# Antibody Fv variants against the mRNA interferase HigB

## The starting design

The starting design is an antibody Fv that sits across a helix and a neighbouring loop of HigB, an mRNA interferase from Acidithiobacillus. All structures here, and all verdicts on whether a mutation helps, hurts or preserves binding, are computed rather than measured.

Target sequence: MRVIAVSMLRDFWKLHPSAELPLRAWYGEVVNATWTQPADIKAQYPSAGVLKNRRVVFNIKGNDYRLIVAVSYKLQIIYVKFAGTHKDYDAVDADTVDIS

Starting design: VH: EVQLVQSGAEVKKPGESLKISCKGSGYTSTVFFIGWVRQMPGKGLEWMGIIILVDSYTRYSPSFQGQVTISADKSITTAYLQWSSLKASDTAMYYCARVSTRGGVLLDYWGQGTLVTVSS VL: DIVMTQTPLSSPVTLGQPASISCRSSQSLVGESGTTYLSWLQQRPGQPPRLLIYKASTRASGVPDRFSGSGAGTDFTLKISRVEAEDVGVYYCMQGLDGPITFGGGTKVEIK

This is the structural model for those sequences.
Amino acid sequence: MRVIAVSMLRDFWKLHPSAELPLRAWYGEVVNATWTQPADIKAQYPSAGVLKNRRVVFNIKGNDYRLIVAVSYKLQIIYVKFAGTHKDYDAVDADTVDIS
Amino acid sequence: EVQLVQSGAEVKKPGESLKISCKGSGYTSTVFFIGWVRQMPGKGLEWMGIIILVDSYTRYSPSFQGQVTISADKSITTAYLQWSSLKASDTAMYYCARVSTRGGVLLDYWGQGTLVTVSS
Amino acid sequence: DIVMTQTPLSSPVTLGQPASISCRSSQSLVGESGTTYLSWLQQRPGQPPRLLIYKASTRASGVPDRFSGSGAGTDFTLKISRVEAEDVGVYYCMQGLDGPITFGGGTKVEIK
Repeated sequence: MRVIAVSMLRDFWKLHPSAELPLRAWYGEVVNATWTQPADIKAQYPSAGVLKNRRVVFNIKGNDYRLIVAVSYKLQIIYVKFAGTHKDYDAVDADTVDIS
Repeated sequence: EVQLVQSGAEVKKPGESLKISCKGSGYTSTVFFIGWVRQMPGKGLEWMGIIILVDSYTRYSPSFQGQVTISADKSITTAYLQWSSLKASDTAMYYCARVSTRGGVLLDYWGQGTLVTVSS
Repeated sequence: DIVMTQTPLSSPVTLGQPASISCRSSQSLVGESGTTYLSWLQQRPGQPPRLLIYKASTRASGVPDRFSGSGAGTDFTLKISRVEAEDVGVYYCMQGLDGPITFGGGTKVEIK
């Protein structure tokens, strides 16, 4: 699948250097994945949360960071909507947040 | 089960080149993170660096930047550690280990080690 | 880089008695979620290291319950409640929080 926009991940790990390797792992798995349904994501990422509005929240580096994406299964595109600490995540509406 | 199998022991002279390998198997993920660790005779463990096989992204410990080359061939799930010109001080045991990032950063599976001996 | 300091260098122990190994980090190993990124490795003579404890206190699969880890922040302890002959070896602490991975200098456990 394609990831849009990768620059949001780079901007995040400039502020949080310990997120870089975990986010690169996530990116590498996504670009090689062909997920067609939320169950495919849950099989590969059991701790991921399936949200409304075709969104998924991922745990990055254990529970330190949250990554929220919107998924187009038809287009095979992942849209990055939010990256933050778990505290930042608790303060946003995961179904609607968009910092892109 | 994840397994890491390293290439065999090497006996070399100073100035010679060397490339040692670490082959992974038993993965359920397409992403493969390998770290390299040096252990000099009678000494502790030293982190050398990491490679992500899918895109060959590498990061070196500052002490090893420019001293070795870490590379990979993702088609055979293999990471490499390479010297262009060996020194006697490169005599050590070299381990590869899988770097897990899903439960924190940790080294959960280790290769058997490759002993490199560099002597005149 | 985060410096990891282990004590003692050597811990001779009578078979069946407890052993205790200390590790100190130059900064807190607590991540953004409160997780502590401290691991313990065991290296038996002539063998590669193996993961023993992660997240300061969680035993890896197949590790006997006589091994326990404790501590938070910068001060950590690995305990062996009753040392067995197979526990002889060198034990390393390791941090995975930030920068390059760094190891403690190691503690040799041996039977006296």

Numbering is sequential along each chain and follows no antibody scheme. Binder residues are marked heavy or light.

The heavy chain covers the target helix around Glu20 to Glu29, with hydrophobic contacts in the middle and salt bridges from heavy Arg59 and Arg102 to those glutamates. The light chain, mainly through CDR-L1, holds target Lys61 to Tyr65 and reaches target Thr85 and His86.

Each candidate is made from, and compared with, the best design so far, called the reference.

## Light E32S

Light Glu32, in CDR-L1, lies against target Asp64, Tyr65 and Thr85, while its backbone hydrogen-bonds to target Asp64 and His86. With E32S, the binder is predicted to bind the target less readily. No reliable pose emerges, and the mutation is dropped. Serine is probably too short to cover the same surface.

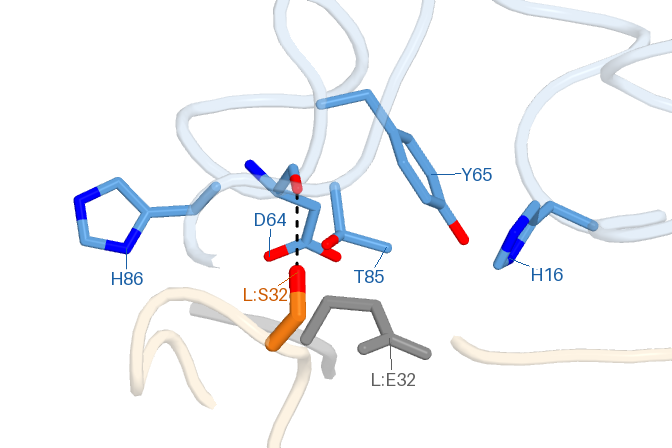
Light E32S beside target His16, Asp64, Tyr65, Thr85 and His86, with the old side chain gray, the new one orange and target residues blue. The close-ups each come from a single predicted structure, whose polar contacts are dashed; the description keeps to bonds found in a majority of the models.

## Heavy Y57R

Heavy Tyr57, in CDR-H2, hydrogen-bonds to target Glu20 and rests against target Arg24. Y57R is predicted to be unfavorable for binding and is not kept. Its placement is uncertain. Arginine could in principle pair with Glu20, but losing the ring and putting a positive charge beside Arg24 may outweigh that.

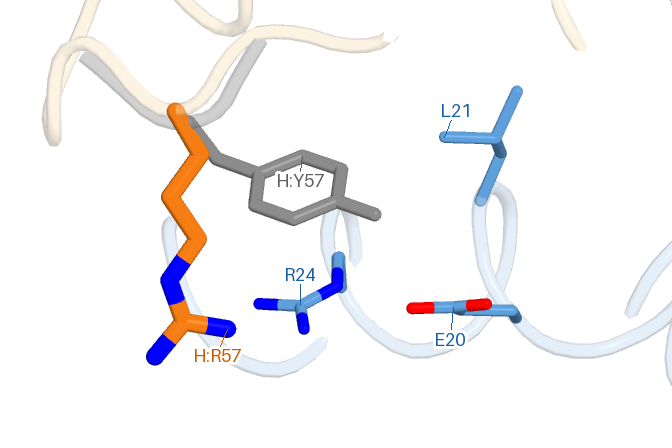
Heavy Y57R laid onto the reference pose, with target Glu20, Leu21 and Arg24.

## Light Y37L

Light Tyr37, in CDR-L1, contacts target Lys61 and Asp64, hydrogen-bonding to the lysine's backbone and to the aspartate. Y37L is worth a look, because it is expected to impair binding. The complex is not confidently modelled, and tyrosine stays. Leucine has less reach and no hydroxyl, so it presumably cannot satisfy this polar loop.

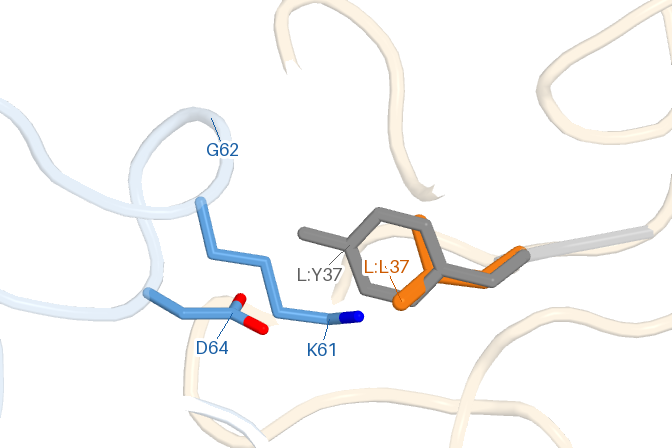
Light Y37L laid onto the reference pose, with target Lys61, Gly62 and Asp64.

## Heavy V31I

Heavy Val31, in CDR-H1, sits against target Gly28 and Glu29. Per the model, V31I probably impairs recognition of the target, so valine is retained. There is no dependable structure to inspect. A glycine lets a partner come very close to a helix, which may leave no room for isoleucine's extra carbon.

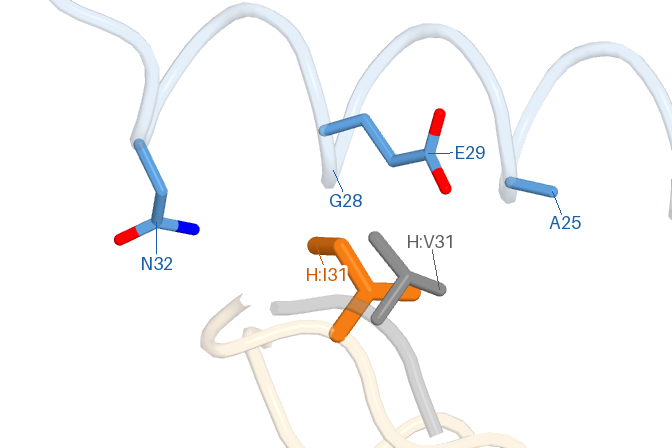
Heavy V31I with target Ala25, Gly28, Glu29 and Asn32.

## Heavy T30R

Heavy Thr30, in CDR-H1, only grazes target Glu29 and Asn32. The modelled interface after T30R is plausibly less stable, and the reference stands. The candidate has no trustworthy pose, and threonine's faint contacts do not explain the loss. A nearby glutamate is evidently not enough to make arginine useful.

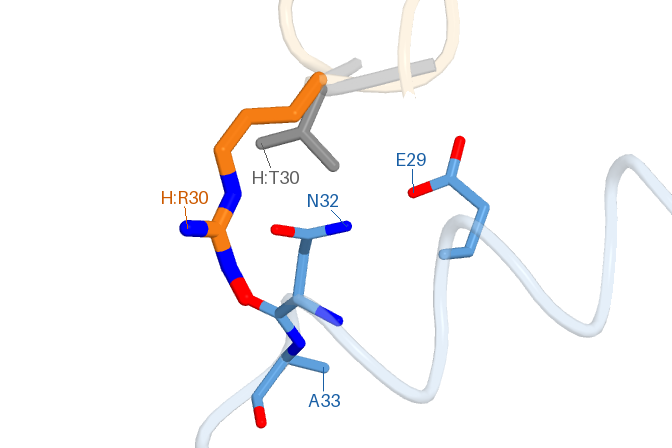
Heavy T30R with target Glu29, Asn32 and Ala33.

## Light G96K

Light Gly96, in CDR-L3, hydrogen-bonds through its backbone to target Lys61. Carrying G96K, the binder is expected to engage the target less readily. Its position is unresolved, and glycine stays. Lysine might crowd the binder's own loops or bring a like charge toward Lys61.

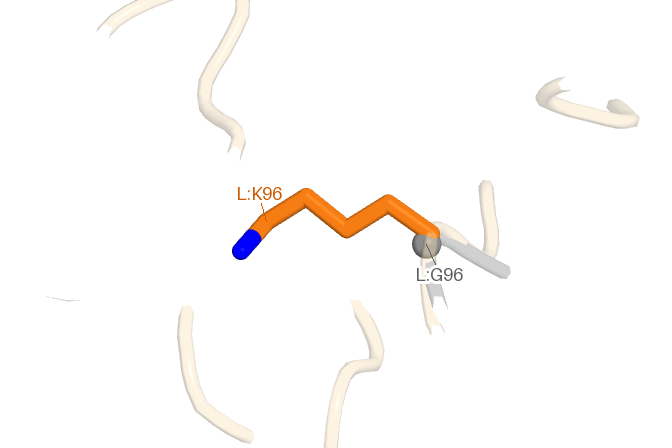
Light G96K, with no target residue close enough to be drawn.

## Light E32D

This mutation keeps the charge of light Glu32 but shortens the side chain lying on target Asp64, Tyr65 and Thr85. E32D is computed to be unfavorable for binding and is discarded. As with serine, no convincing pose is found, which suggests that negative charge cannot make up for lost reach.

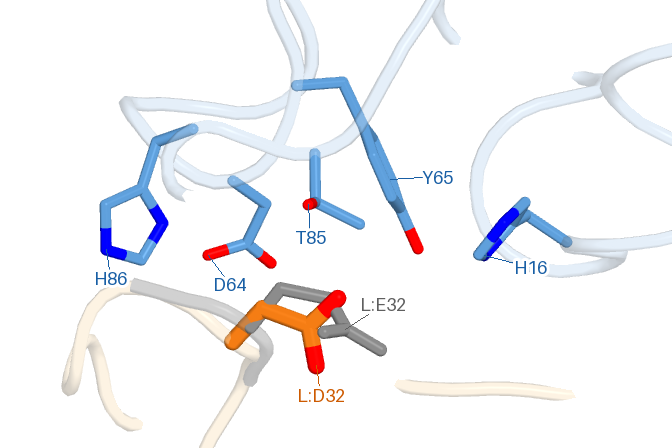
Light E32D with target His16, Asp64, Tyr65, Thr85 and His86.

## Light E32R

Here light Glu32, on the same patch of target Asp64, Tyr65 and Thr85, becomes a long residue of opposite charge. E32R deserves a look, because it leaves predicted binding about where it was. Arginine covers that patch, keeps the backbone hydrogen bond to Asp64, loses the one to target His86 and adds a hydrogen bond to Tyr65. Length therefore seems to matter more than charge. The reference keeps glutamate.

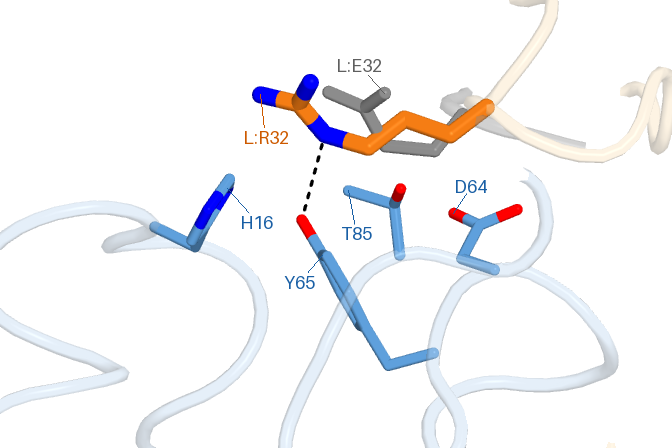
Light E32R with target His16, Asp64, Tyr65 and Thr85.

## Heavy Y57V

Heavy Tyr57, which spans target Glu20 and Arg24, is replaced by a small branched residue. According to the model, Y57V probably weakens recognition of the target, and it is set aside. The binding geometry is again uncertain. Together with the arginine result, this suggests that the site suits a ring against Arg24 combined with a hydroxyl for Glu20.

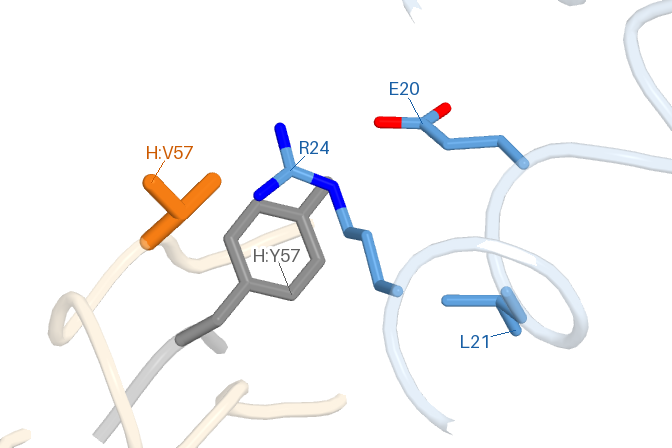
Heavy Y57V with target Glu20, Leu21 and Arg24.

## Light P100H

Light Pro100, in CDR-L3, makes no persistent contact with the target. After P100H, the predicted interface is plausibly far more stable, and this candidate becomes the reference.

Histidine has no lasting target contact either. Elsewhere, light Asp98 now meets target Ser18 and heavy Thr30 settles against target Asn32, while light Gly96 loses its backbone bond to target Lys61. Proline restricts the backbone, so replacing it may let CDR-L3 relax and the Fv seat differently. Histidine could also contribute through packing within the binder.

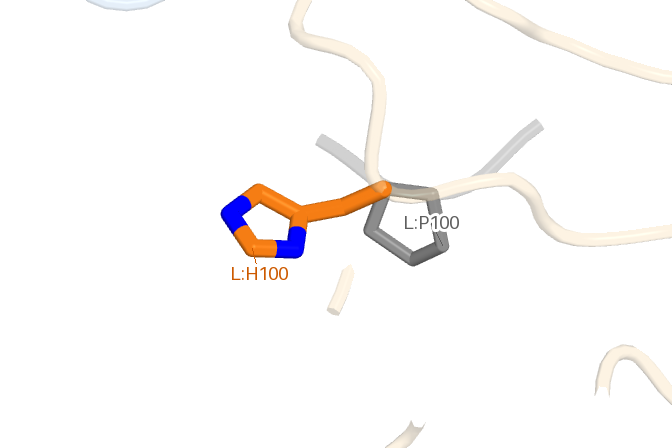
Light P100H, with no target residue near enough to show.

## Light S33N

Light Ser33, in CDR-L1, touches target Asn63 and Asp64 and hydrogen-bonds to Asp64 through its backbone and side chain. With S33N, the binder is predicted to bind less readily, so serine stays. Asparagine retains the Asn63 contact and the backbone bond but loses the side-chain bond and packing with Asp64. The small hydroxyl probably fits a spacing that the longer amide cannot.

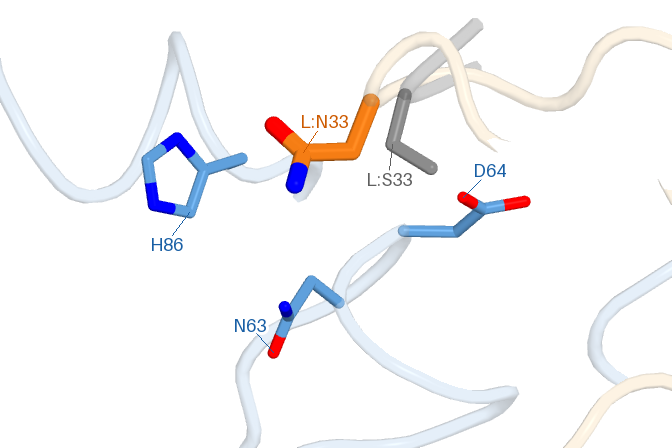
Light S33N with target Asn63, Asp64 and His86.

## Light L97V

Light Leu97, in CDR-L3, offers a backbone hydrogen bond to target Lys61. L97V is predicted to be about neutral for binding and is not carried forward. Valine has no consistent target contact, but light Asp98 gains a hydrogen bond to the backbone of target Ser18. The loss and the gain may cancel.

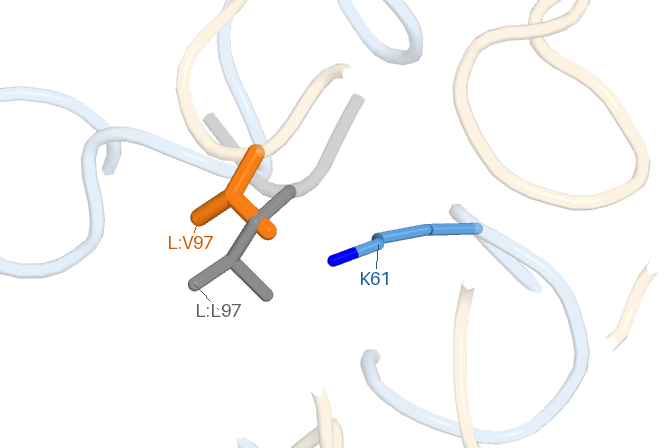
Light L97V with target Lys61.

## Light E32D, with light His100 present

In the current reference, light Glu32 still rests on target Asp64, Tyr65 and Thr85. E32D merits a second look, because it impairs computed binding in this background too. Aspartate only brushes those residues and target His16, supporting the idea that this position needs a long side chain.

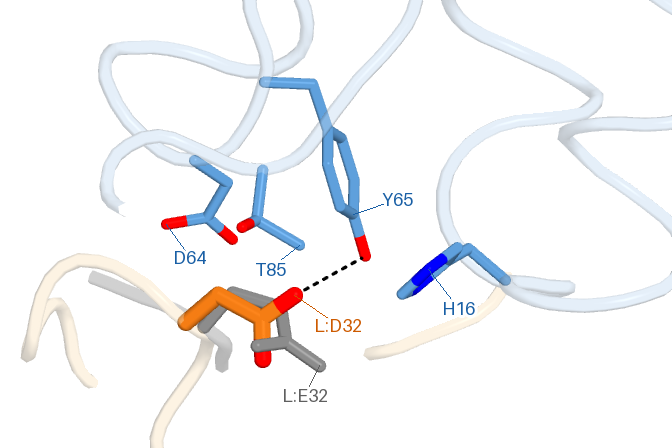
Light E32D with target His16, Asp64, Tyr65 and Thr85.

## Heavy T101I

Heavy Thr101, in CDR-H3, nestles against target Leu21 and Pro22. Per the model, T101I probably impairs recognition, and threonine is kept. Isoleucine holds only Pro22. Heavy Ser29 also loses its hydrogen bond to target Glu29, and heavy Thr30 its contact with target Asn32. Although the patch is hydrophobic, the added bulk may lever the heavy chain away from the helix.

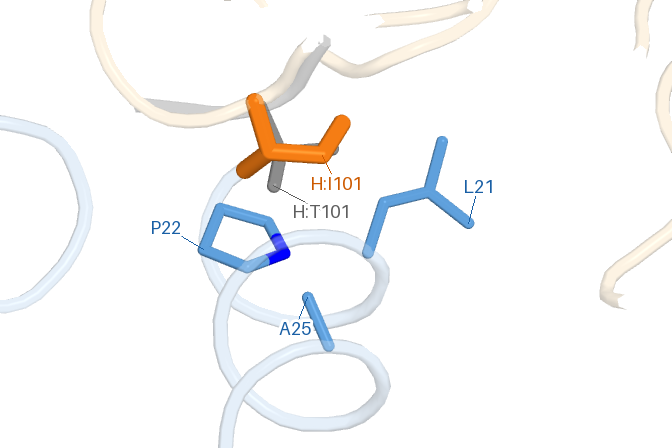
Heavy T101I with target Leu21, Pro22 and Ala25.

## Light G31F

Light Gly31, in CDR-L1, makes only glancing contact with target Asp64. The modelled interface after G31F is plausibly far less stable, and the mutation is dropped. Phenylalanine lies against target Asp64 and Tyr65, but light Glu32 loses its packing there and light Ser33 loses its backbone bond to Asp64. The ring appears to displace its neighbours, and the loop may also need glycine's backbone freedom.

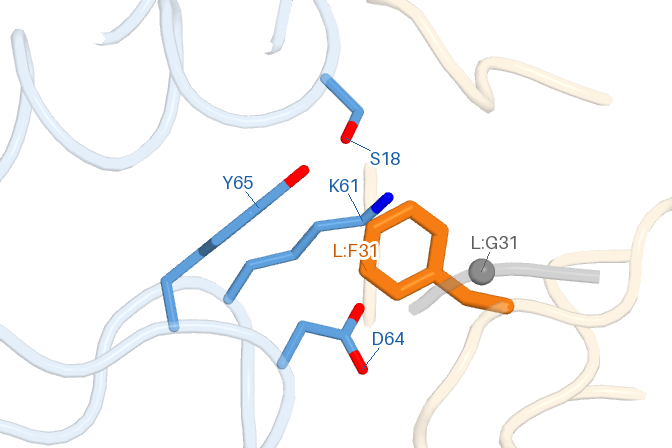
Light G31F with target Ser18, Lys61, Asp64 and Tyr65.

## Heavy G103E

Heavy Gly103, in CDR-H3, has no stable contact with the target. With G103E, the binder is predicted to bind more readily, and the mutation joins light P100H in the reference.

Glutamate itself just skims target Gly62. Contacts seen in the starting design return, however: heavy Arg102 hydrogen-bonds to the backbone of target Gln44 and leans on target Tyr45, and the light Glu32 backbone bonds to target His86. Replacing a flexible glycine may steady CDR-H3 and so position the adjacent arginine.

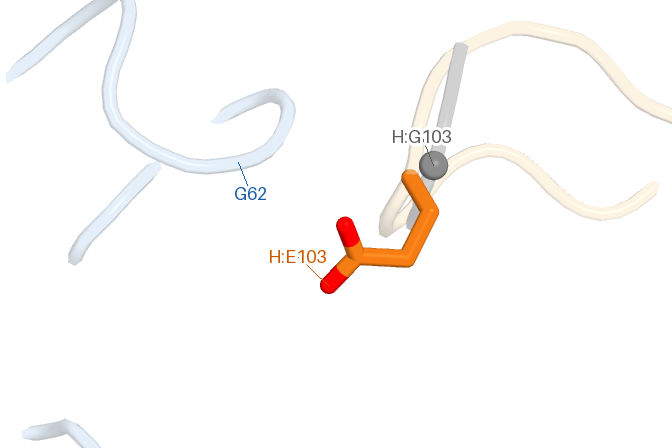
Heavy G103E with target Gly62.

## Light T36S

Light Thr36, in CDR-L1, makes no sustained target contact. T36S is computed to be favorable for binding and enters the reference. Serine likewise stays off the target, and light Leu97 loses its backbone bond to target Lys61, so the contacts do not explain the gain. Removing a methyl group might ease the loop's conformation beside light Tyr37.

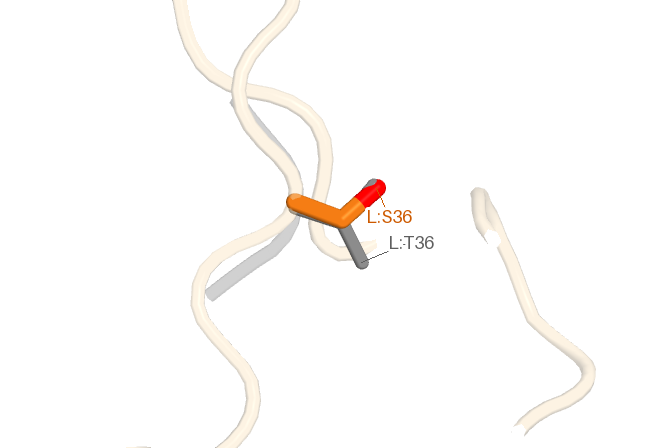
Light T36S, with no target residue within drawing range.

## Light P100H + heavy G103E + light T36S

The best design overall is light P100H + heavy G103E + light T36S. It is predicted to bind far better than the start, and its interface is modelled with confidence.

Final design: VH: EVQLVQSGAEVKKPGESLKISCKGSGYTSTVFFIGWVRQMPGKGLEWMGIIILVDSYTRYSPSFQGQVTISADKSITTAYLQWSSLKASDTAMYYCARVSTREGVLLDYWGQGTLVTVSS VL: DIVMTQTPLSSPVTLGQPASISCRSSQSLVGESGTSYLSWLQQRPGQPPRLLIYKASTRASGVPDRFSGSGAGTDFTLKISRVEAEDVGVYYCMQGLDGHITFGGGTKVEIK

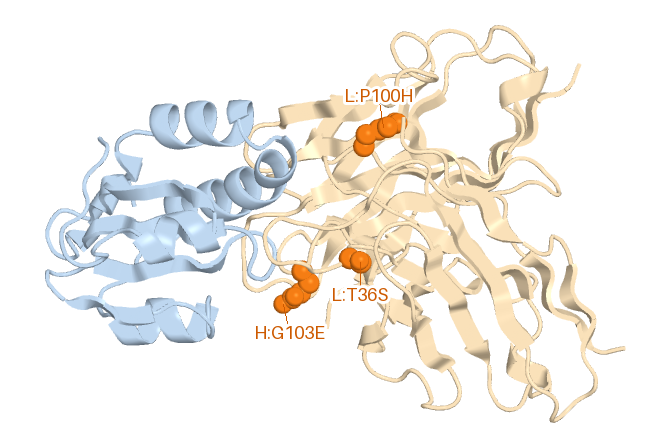
The whole final complex, with the target pale blue, the binder pale orange and the side chains of light P100H + heavy G103E + light T36S as orange spheres.

## What the predictions favor against HigB

Along the target helix, the predictions favor a close fit: compact side chains at heavy Val31 and Thr101, and a hydroxyl-bearing ring at heavy Tyr57 for target Glu20 and Arg24. In the final model, hydrophobic heavy Phe33 and Ile52 cover the middle of the helix, heavy Arg59 pairs with target Glu20, and small polar heavy Ser29 and Thr30 bond to target Glu29 and Asn32. Heavy Arg102 reaches target Gln44, Tyr45 and Gly62.

Around target Asp64, they favor glycine at light position 31, a long side chain at light 32 (glutamate or arginine), and the hydroxyls of light Ser33 and Tyr37. Backbone bonds from CDR-L3 to target Lys61 appear dispensable.

They disfavor shortening light Glu32, replacing heavy Tyr57 or light Tyr37, and the bulkier residues tried at heavy 30, 31 and 101 or light 31, 33 and 96. The predicted gains come from light His100, heavy Glu103 and light Ser36, which touch the target little or not at all. This target seems to reward keeping the direct contacts and adjusting the loop residues that support them.